Tuning a nanobody against an archaeal DUF460 protein

The target is a DUF460 domain-containing protein, or possibly one domain of it, from a Candidatus Woesearchaeota archaeon: MTGYRKQLIIGIDPGTTTAYAILSIDGQLITLKSSKQLKLDSIVRETHQEGIPLIVGTDRRKCPEMVSKFAAKTGATKAIPDYDLSGIEKNAVTKGFDAKNAHQKDALAAAFIAYKQYEALLKRIDKALIKEGKQELSEEVKSIVITKKISIKKAVNMIEESLPLVRSY

The starting nanobody, numbered sequentially and not by an antibody scheme: QVQLQESGGGLVQAGGSLRLSCKASGIILSDYLVTWYRQAPGKERELVALIFSERITNTVDSVKGRFTISRDNVQNTVYLEMNNLKPEDTAVYYCNAFELGTGAEYWGQGTQVTVSS

Predicted complex (target, then binder):
Amino acid sequence: MTGYRKQLIIGIDPGTTTAYAILSIDGQLITLKSSKQLKLDSIVRETHQEGIPLIVGTDRRKCPEMVSKFAAKTGATKAIPDYDLSGIEKNAVTKGFDAKNAHQKDALAAAFIAYKQYEALLKRIDKALIKEGKQELSEEVKSIVITKKISIKKAVNMIEESLPLVRSY
Amino acid sequence: QVQLQESGGGLVQAGGSLRLSCKASGIILSDYLVTWYRQAPGKERELVALIFSERITNTVDSVKGRFTISRDNVQNTVYLEMNNLKPEDTAVYYCNAFELGTGAEYWGQGTQVTVSS
């Protein structure tokens, strides 16, 4: 294990059959799985094998309990859509990806919508860091800004004041 | 009025390259799922590539590695870069914008791509 771990976006579609999708913070699909009676702890464990979950999303306006518990257990920020995604919308955004069933499609759509909700913020962070020549802080700043909901400037200051300790962890 | 205008088509020899543009007015393309479709004579319209965000894109297997979709938010334009073109890529190429939430859908008029052997 290196001193650097991937930041992740997770989509979860809970139910009798539960599906989850894991994306990198750059939007690349890493994992798309489903199983009957899949337990939260299994999703958390598999996610942590891939990296640090920053954002967890759902395709429903009313956040499912499992998504809330995932967020509480991992520290990920919940990405909740303003409305329930329709089947037409989920088909459109997942077109061309190898989802093996409707549950995987729903989980993948949830992950993509979560990414879309944060895309502008992620771009603003990168732009601000490029302007200051601090691109190497990109993932740490993104993690702090998203999970602690503080300004880009404050996140940079926090990292720089504790840089040797932060990099050790 | 919402308009999508494709451009950049034409006649090219096999192995060549073209870059298609889909420029929008009346909407902001970065808020839309944008898809390139193509339709060859006598065939059904088929999906070629889509872009949902700068990093969430997909291309169909038949053009994977040869075609790249991208977006320029300042120009409000989505591009399809087509490399190593083959005669089977000959078709009219259409730009489609799909609005999440409303289900509104807009189409361009198409641009002809002809790949000669």

The site combines target helices bearing Ile88, Glu89, Ala92, Val93, Phe112, Ile113, Tyr115, Lys116, Glu119 and Lys123 with loops bearing Asp26, Tyr83 and Lys95 to Phe97. Every structure and outcome here is a computer prediction, and none is a laboratory measurement. Each step is compared with the baseline, the best design so far, which begins as the starting nanobody.

1. F52Y, in CDR2, comes out behind in the prediction. The binder's Phe52 lies against target Val93, Phe112, Ile113 and Lys116, and its backbone hydrogen-bonds to that lysine. The tyrosine variant cannot be placed reliably, perhaps because this largely nonpolar patch has little to offer a polar group such as a hydroxyl.

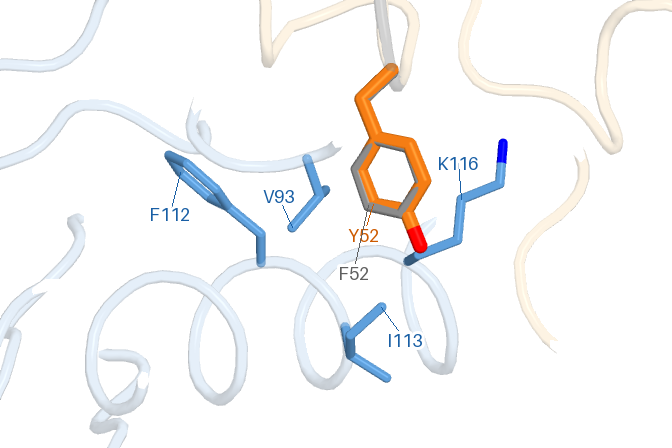
F52Y, with the old side chain in gray, the new one in orange, and target Val93, Phe112, Ile113 and Lys116 in blue. Dashes in these pictures mark polar contacts in a single prediction; the text goes by what most predictions agree on, which may be fewer bonds.

2. F98P, in CDR3, is predicted to be strongly deleterious. The binder's phenylalanine covers target Ile88, Glu89 and Ala92, whereas the proline variant has no dependable binding mode. Proline offers much less surface and constrains the backbone, and either could be responsible.

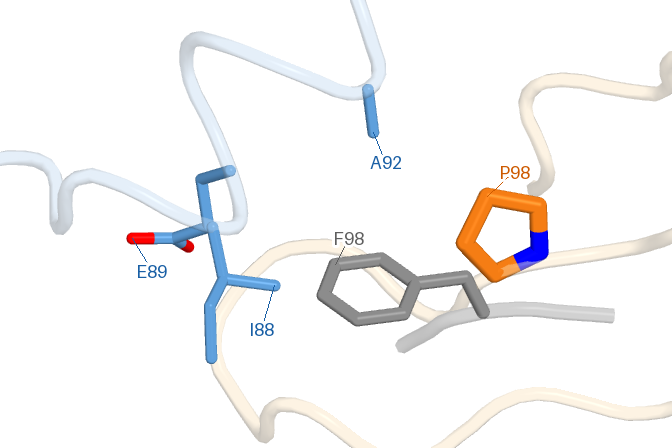
F98P beside target Ile88, Glu89 and Ala92.

3. With I56V in CDR2, the nanobody is expected to be a much weaker binder. Its isoleucine rests on target Phe112 and Tyr115, and with valine the placement becomes uncertain. Valine is only one carbon smaller, which suggests that reaching these rings takes the full length of isoleucine.

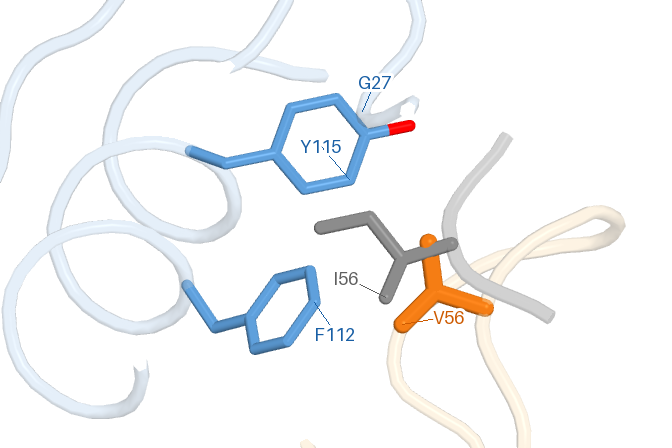
I56V with target Gly27, Phe112 and Tyr115.

4. G101R, in CDR3, falls far behind in the prediction. The binder's glycine hydrogen-bonds through its backbone to target Tyr83 and Glu89, and the arginine variant yields no trustworthy complex. Although an acidic partner is nearby, such a close backbone approach may leave no room for a long side chain.

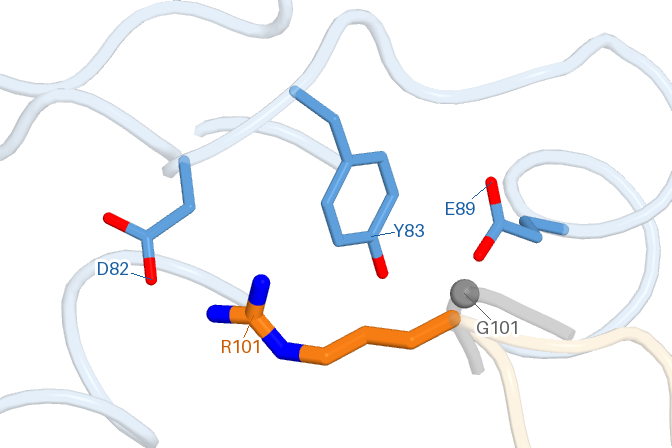
G101R laid onto the earlier design's pose, near target Asp82, Tyr83 and Glu89.

5. L100P, also in CDR3, is predicted to be highly deleterious. The binder's leucine contacts target Glu89 and Val93, while proline leaves the docking unresolved. Its short ring probably covers less of this surface and may distort the loop beside the binder's Gly101.

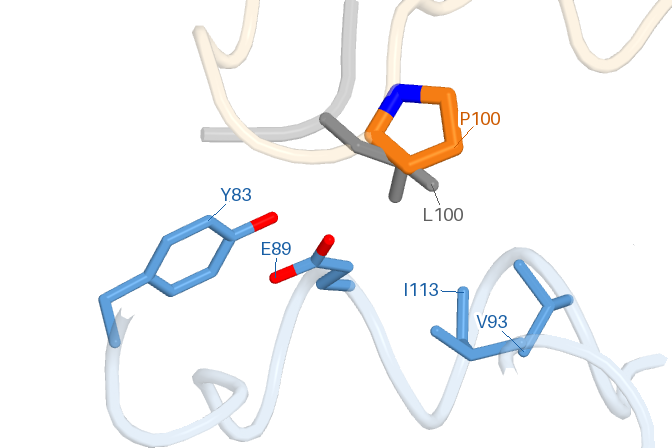
L100P among target Tyr83, Glu89, Val93 and Ile113.

6. S53T, in CDR2, comes out ahead in the prediction. Serine touches only target Tyr115, but threonine also meets Lys116 and Glu119. The added methyl plausibly fills a small gap while the hydroxyl continues to suit the charged surroundings. The backbone hydrogen bond from binder Phe52 to target Lys116 is lost, yet S53T joins the baseline.

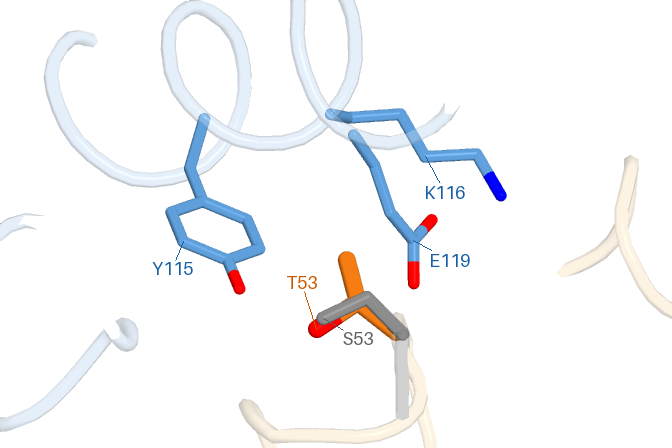
S53T next to target Tyr115, Lys116 and Glu119.

7. L100R is expected to give a far weaker binder. Leucine's CDR3 contacts with target Glu89 and Val93 give way to a complex that cannot be modelled with confidence. Arginine could in principle pair with the glutamate, but this spot seems to reward nonpolar coverage over charge.

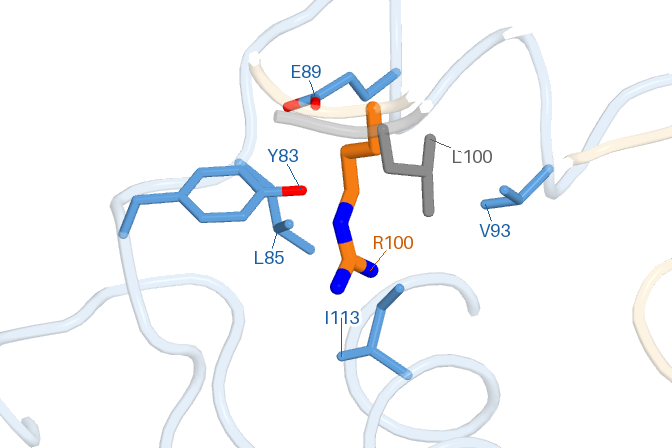
L100R superimposed on the earlier design's pose, with target Tyr83, Leu85, Glu89, Val93 and Ile113.

8. R55T, in CDR2, is predicted to be about neutral. The binder's arginine leans on target Asp26 and Tyr115 and forms a salt bridge with the aspartate. Threonine instead hydrogen-bonds to Tyr115 and the Asp26 backbone, its own backbone bonds to target Gln28, and binder Ile56 gains contact with target Gly27. The two arrangements appear to be a fair trade, and the baseline keeps Arg55.

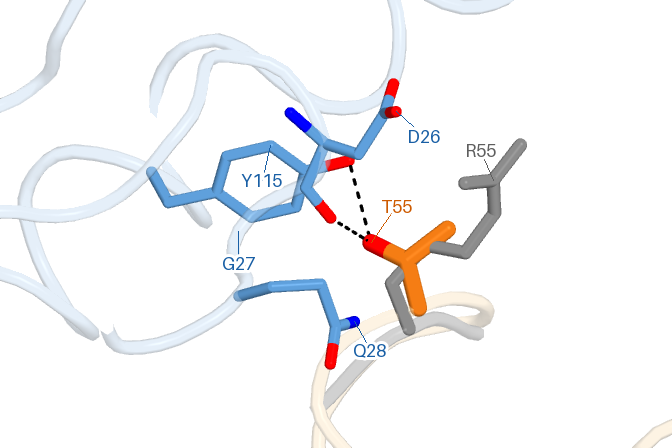
R55T alongside target Asp26, Gly27, Gln28 and Tyr115.

9. F52E lands well behind in the prediction. Without the CDR2 ring against target Val93, Phe112, Ile113 and Lys116, no convincing arrangement emerges. Burying a carboxylate here probably costs more than the lysine could repay. As with tyrosine, added polarity seems unwelcome.

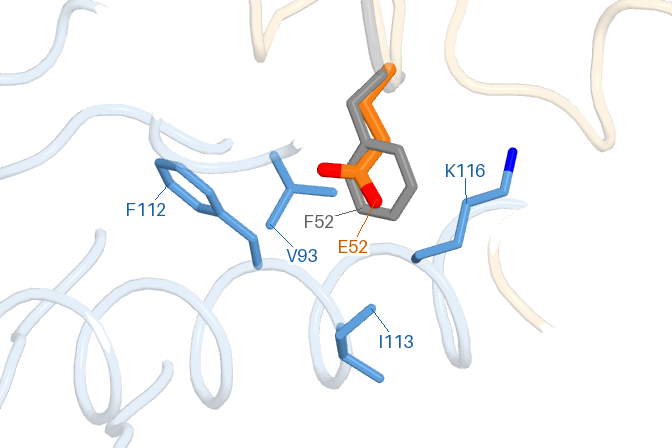
F52E overlaid on the earlier design's pose, facing target Val93, Phe112, Ile113 and Lys116.

10. L100F is predicted to be strongly beneficial. Phenylalanine keeps leucine's contacts with target Glu89 and Val93 and extends from CDR3 to target Ile113. Elsewhere, binder Phe52 regains its backbone hydrogen bond to target Lys116, while binder Arg55 loses its salt bridge to target Asp26. Set against proline and arginine, the result suggests that this position wants a large hydrophobic group. L100F is carried forward.

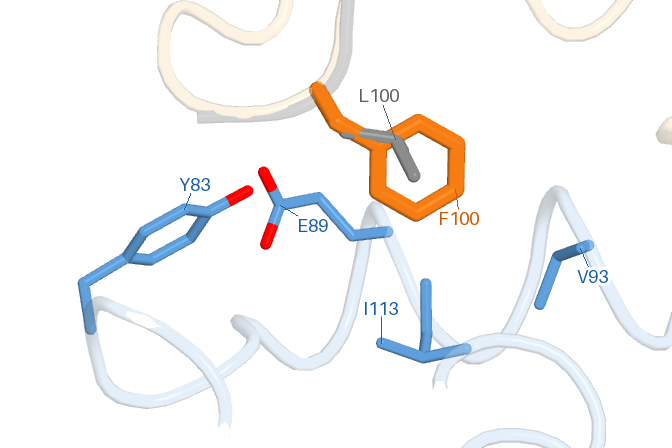
L100F with target Tyr83, Glu89, Val93 and Ile113.

11. The CDR3 replacement G103L is expected to make a stronger binder. This glycine, unlike the binder's Gly101, has no consistent contact with the target. Leucine reaches target Glu89, presumably along the nonpolar part of its side chain, and the added surface may account for the gain. The baseline now holds S53T, L100F and G103L.

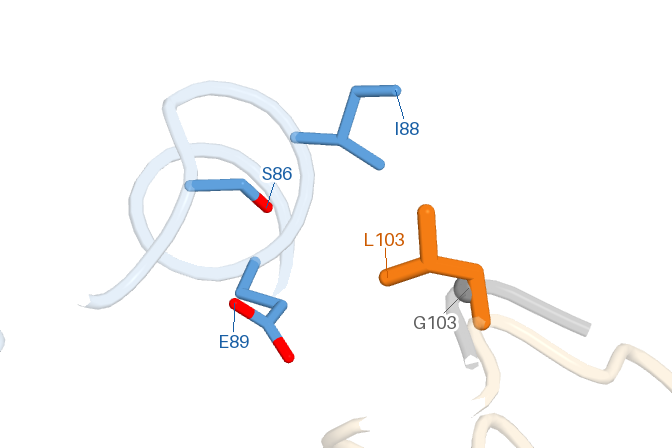
G103L near target Ser86, Ile88 and Glu89.

12. T53I comes out far behind in the prediction. Isoleucine touches the same target residues as threonine, Tyr115, Lys116 and Glu119, but the nanobody shifts. Binder Ser30 and Phe52 lose their backbone hydrogen bonds to target Lys116, and binder Leu33 parts from target Val93. The extra bulk in CDR2 may push the partners out of register, and losing the hydroxyl could also matter.

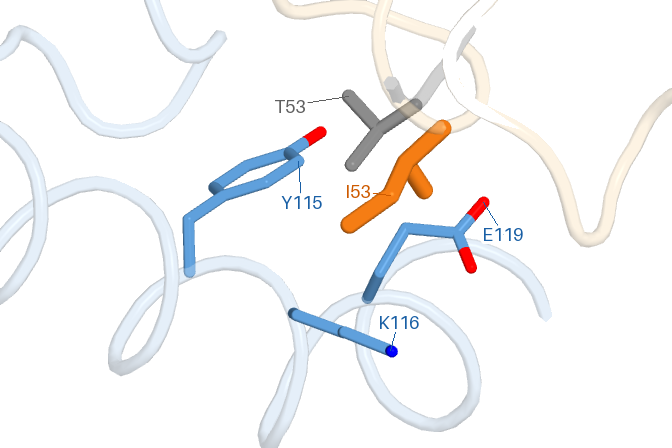
T53I against target Tyr115, Lys116 and Glu119.

13. For E54S, in CDR2, the predicted effect is severely deleterious. The binder's glutamate touches and forms a salt bridge with target Lys123, and its backbone hydrogen-bonds to target Glu119. Serine removes the like-charge pairing with Glu119, but the complex is no longer well defined. The attraction to Lys123 likely outweighs that repulsion.

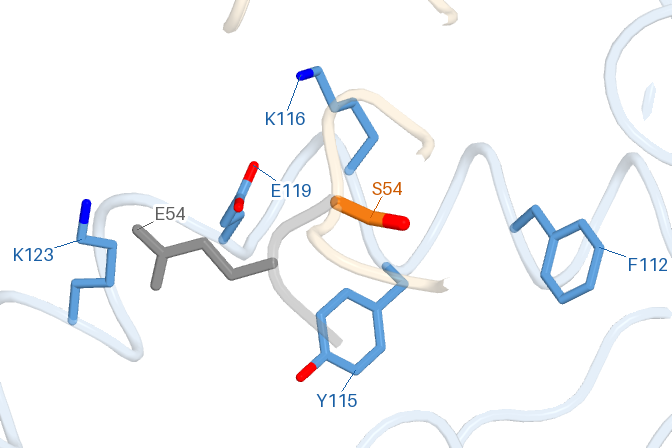
E54S placed on the earlier design's pose, with target Tyr115, Lys116, Glu119 and Lys123.

14. N58E is expected to produce a much weaker binder. The asparagine, in CDR2, hydrogen-bonds to the backbone of target Gly96 and sits against Phe97, whereas the glutamate variant finds no reliable position. Glutamate is longer, charged and unable to donate a side-chain hydrogen bond, any of which might spoil the fit.

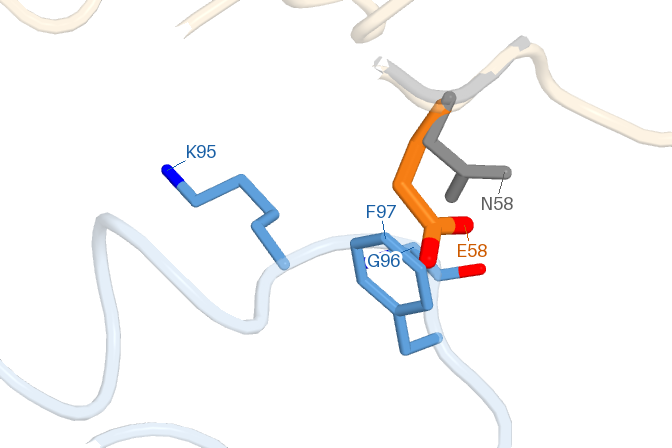
N58E laid onto the earlier design's pose, beside target Lys95, Gly96 and Phe97.

15. In the prediction, T53H finishes far behind the baseline. Threonine nestles among target Tyr115, Lys116 and Glu119, but histidine leaves the binding mode in doubt. Since polar histidine and nonpolar isoleucine both fare poorly, size is the likelier limit at this CDR2 position.

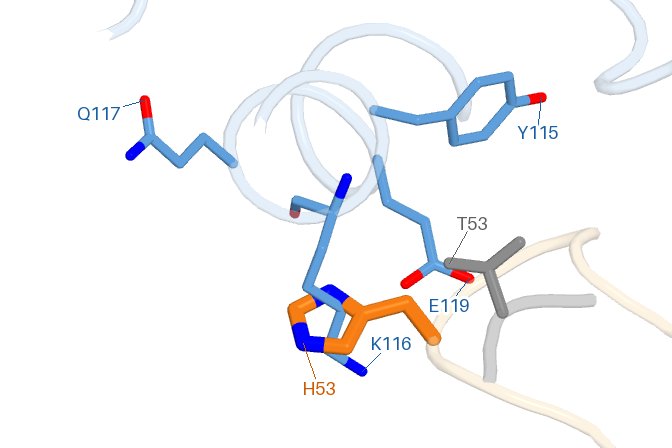
T53H superimposed on the earlier design's pose, near target Tyr115, Lys116, Gln117 and Glu119.

16. L50F, in CDR2, is predicted to be very deleterious. The binder's leucine lies along target Lys95, and the phenylalanine variant gives no credible placement. The contacts do not reveal why, though a rigid ring may crowd this spot.

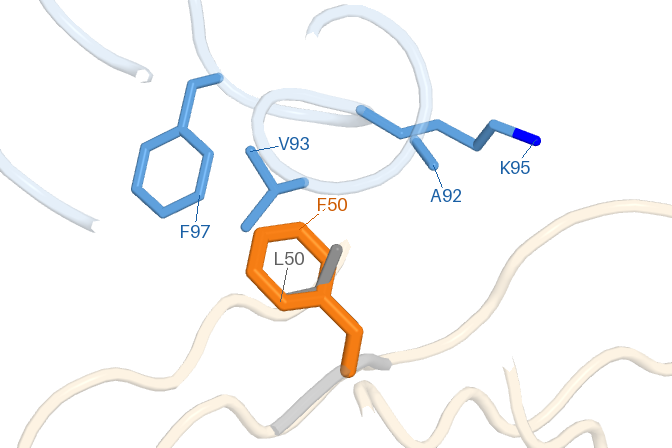
L50F overlaid on the earlier design's pose, with target Ala92, Val93, Lys95 and Phe97.

The best design overall carries S53T, L100F and G103L. It comes out far ahead of the starting nanobody in the prediction, with a confidently modelled interface: QVQLQESGGGLVQAGGSLRLSCKASGIILSDYLVTWYRQAPGKERELVALIFTERITNTVDSVKGRFTISRDNVQNTVYLEMNNLKPEDTAVYYCNAFEFGTLAEYWGQGTQVTVSS

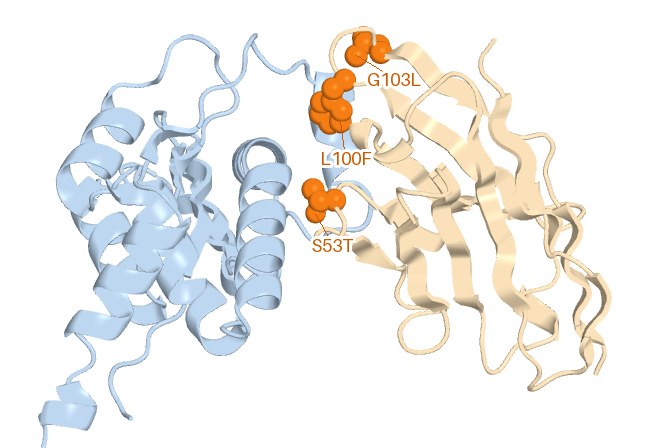
The whole final complex, with the target in pale blue, the binder in pale orange and the side chains that differ from the start as orange spheres.

For this target, the predictions favor well-fitted hydrophobic side chains over the helices. Binder Phe52 and Phe100 share the patch around target Val93 and Ile113, and binder Phe98 covers target Ile88, Glu89 and Ala92. Binder Ile56 meets target Phe112 and Tyr115, while binder Leu103 adds contact with target Glu89.

Around that core, they favor a small threonine at binder position 53, a glutamate at 54 facing target Lys123, an asparagine at 58 for the target Gly96 backbone, and a glycine at 101 beside target Tyr83 and Glu89. Leucine at binder position 50 suits target Lys95, which framework Tyr37 and Leu47 also contact, though neither is varied here. Binder position 55 accepts either arginine or threonine.

In the binder, the predictions argue against added polarity at 52, proline at 98 or 100, a shorter side chain at 56, loss of the acid at 54, and extra bulk at 50, 53 or 101. They also disfavor new charges at 52, 58, 100 and 101, even where an opposite charge lies close by on the target.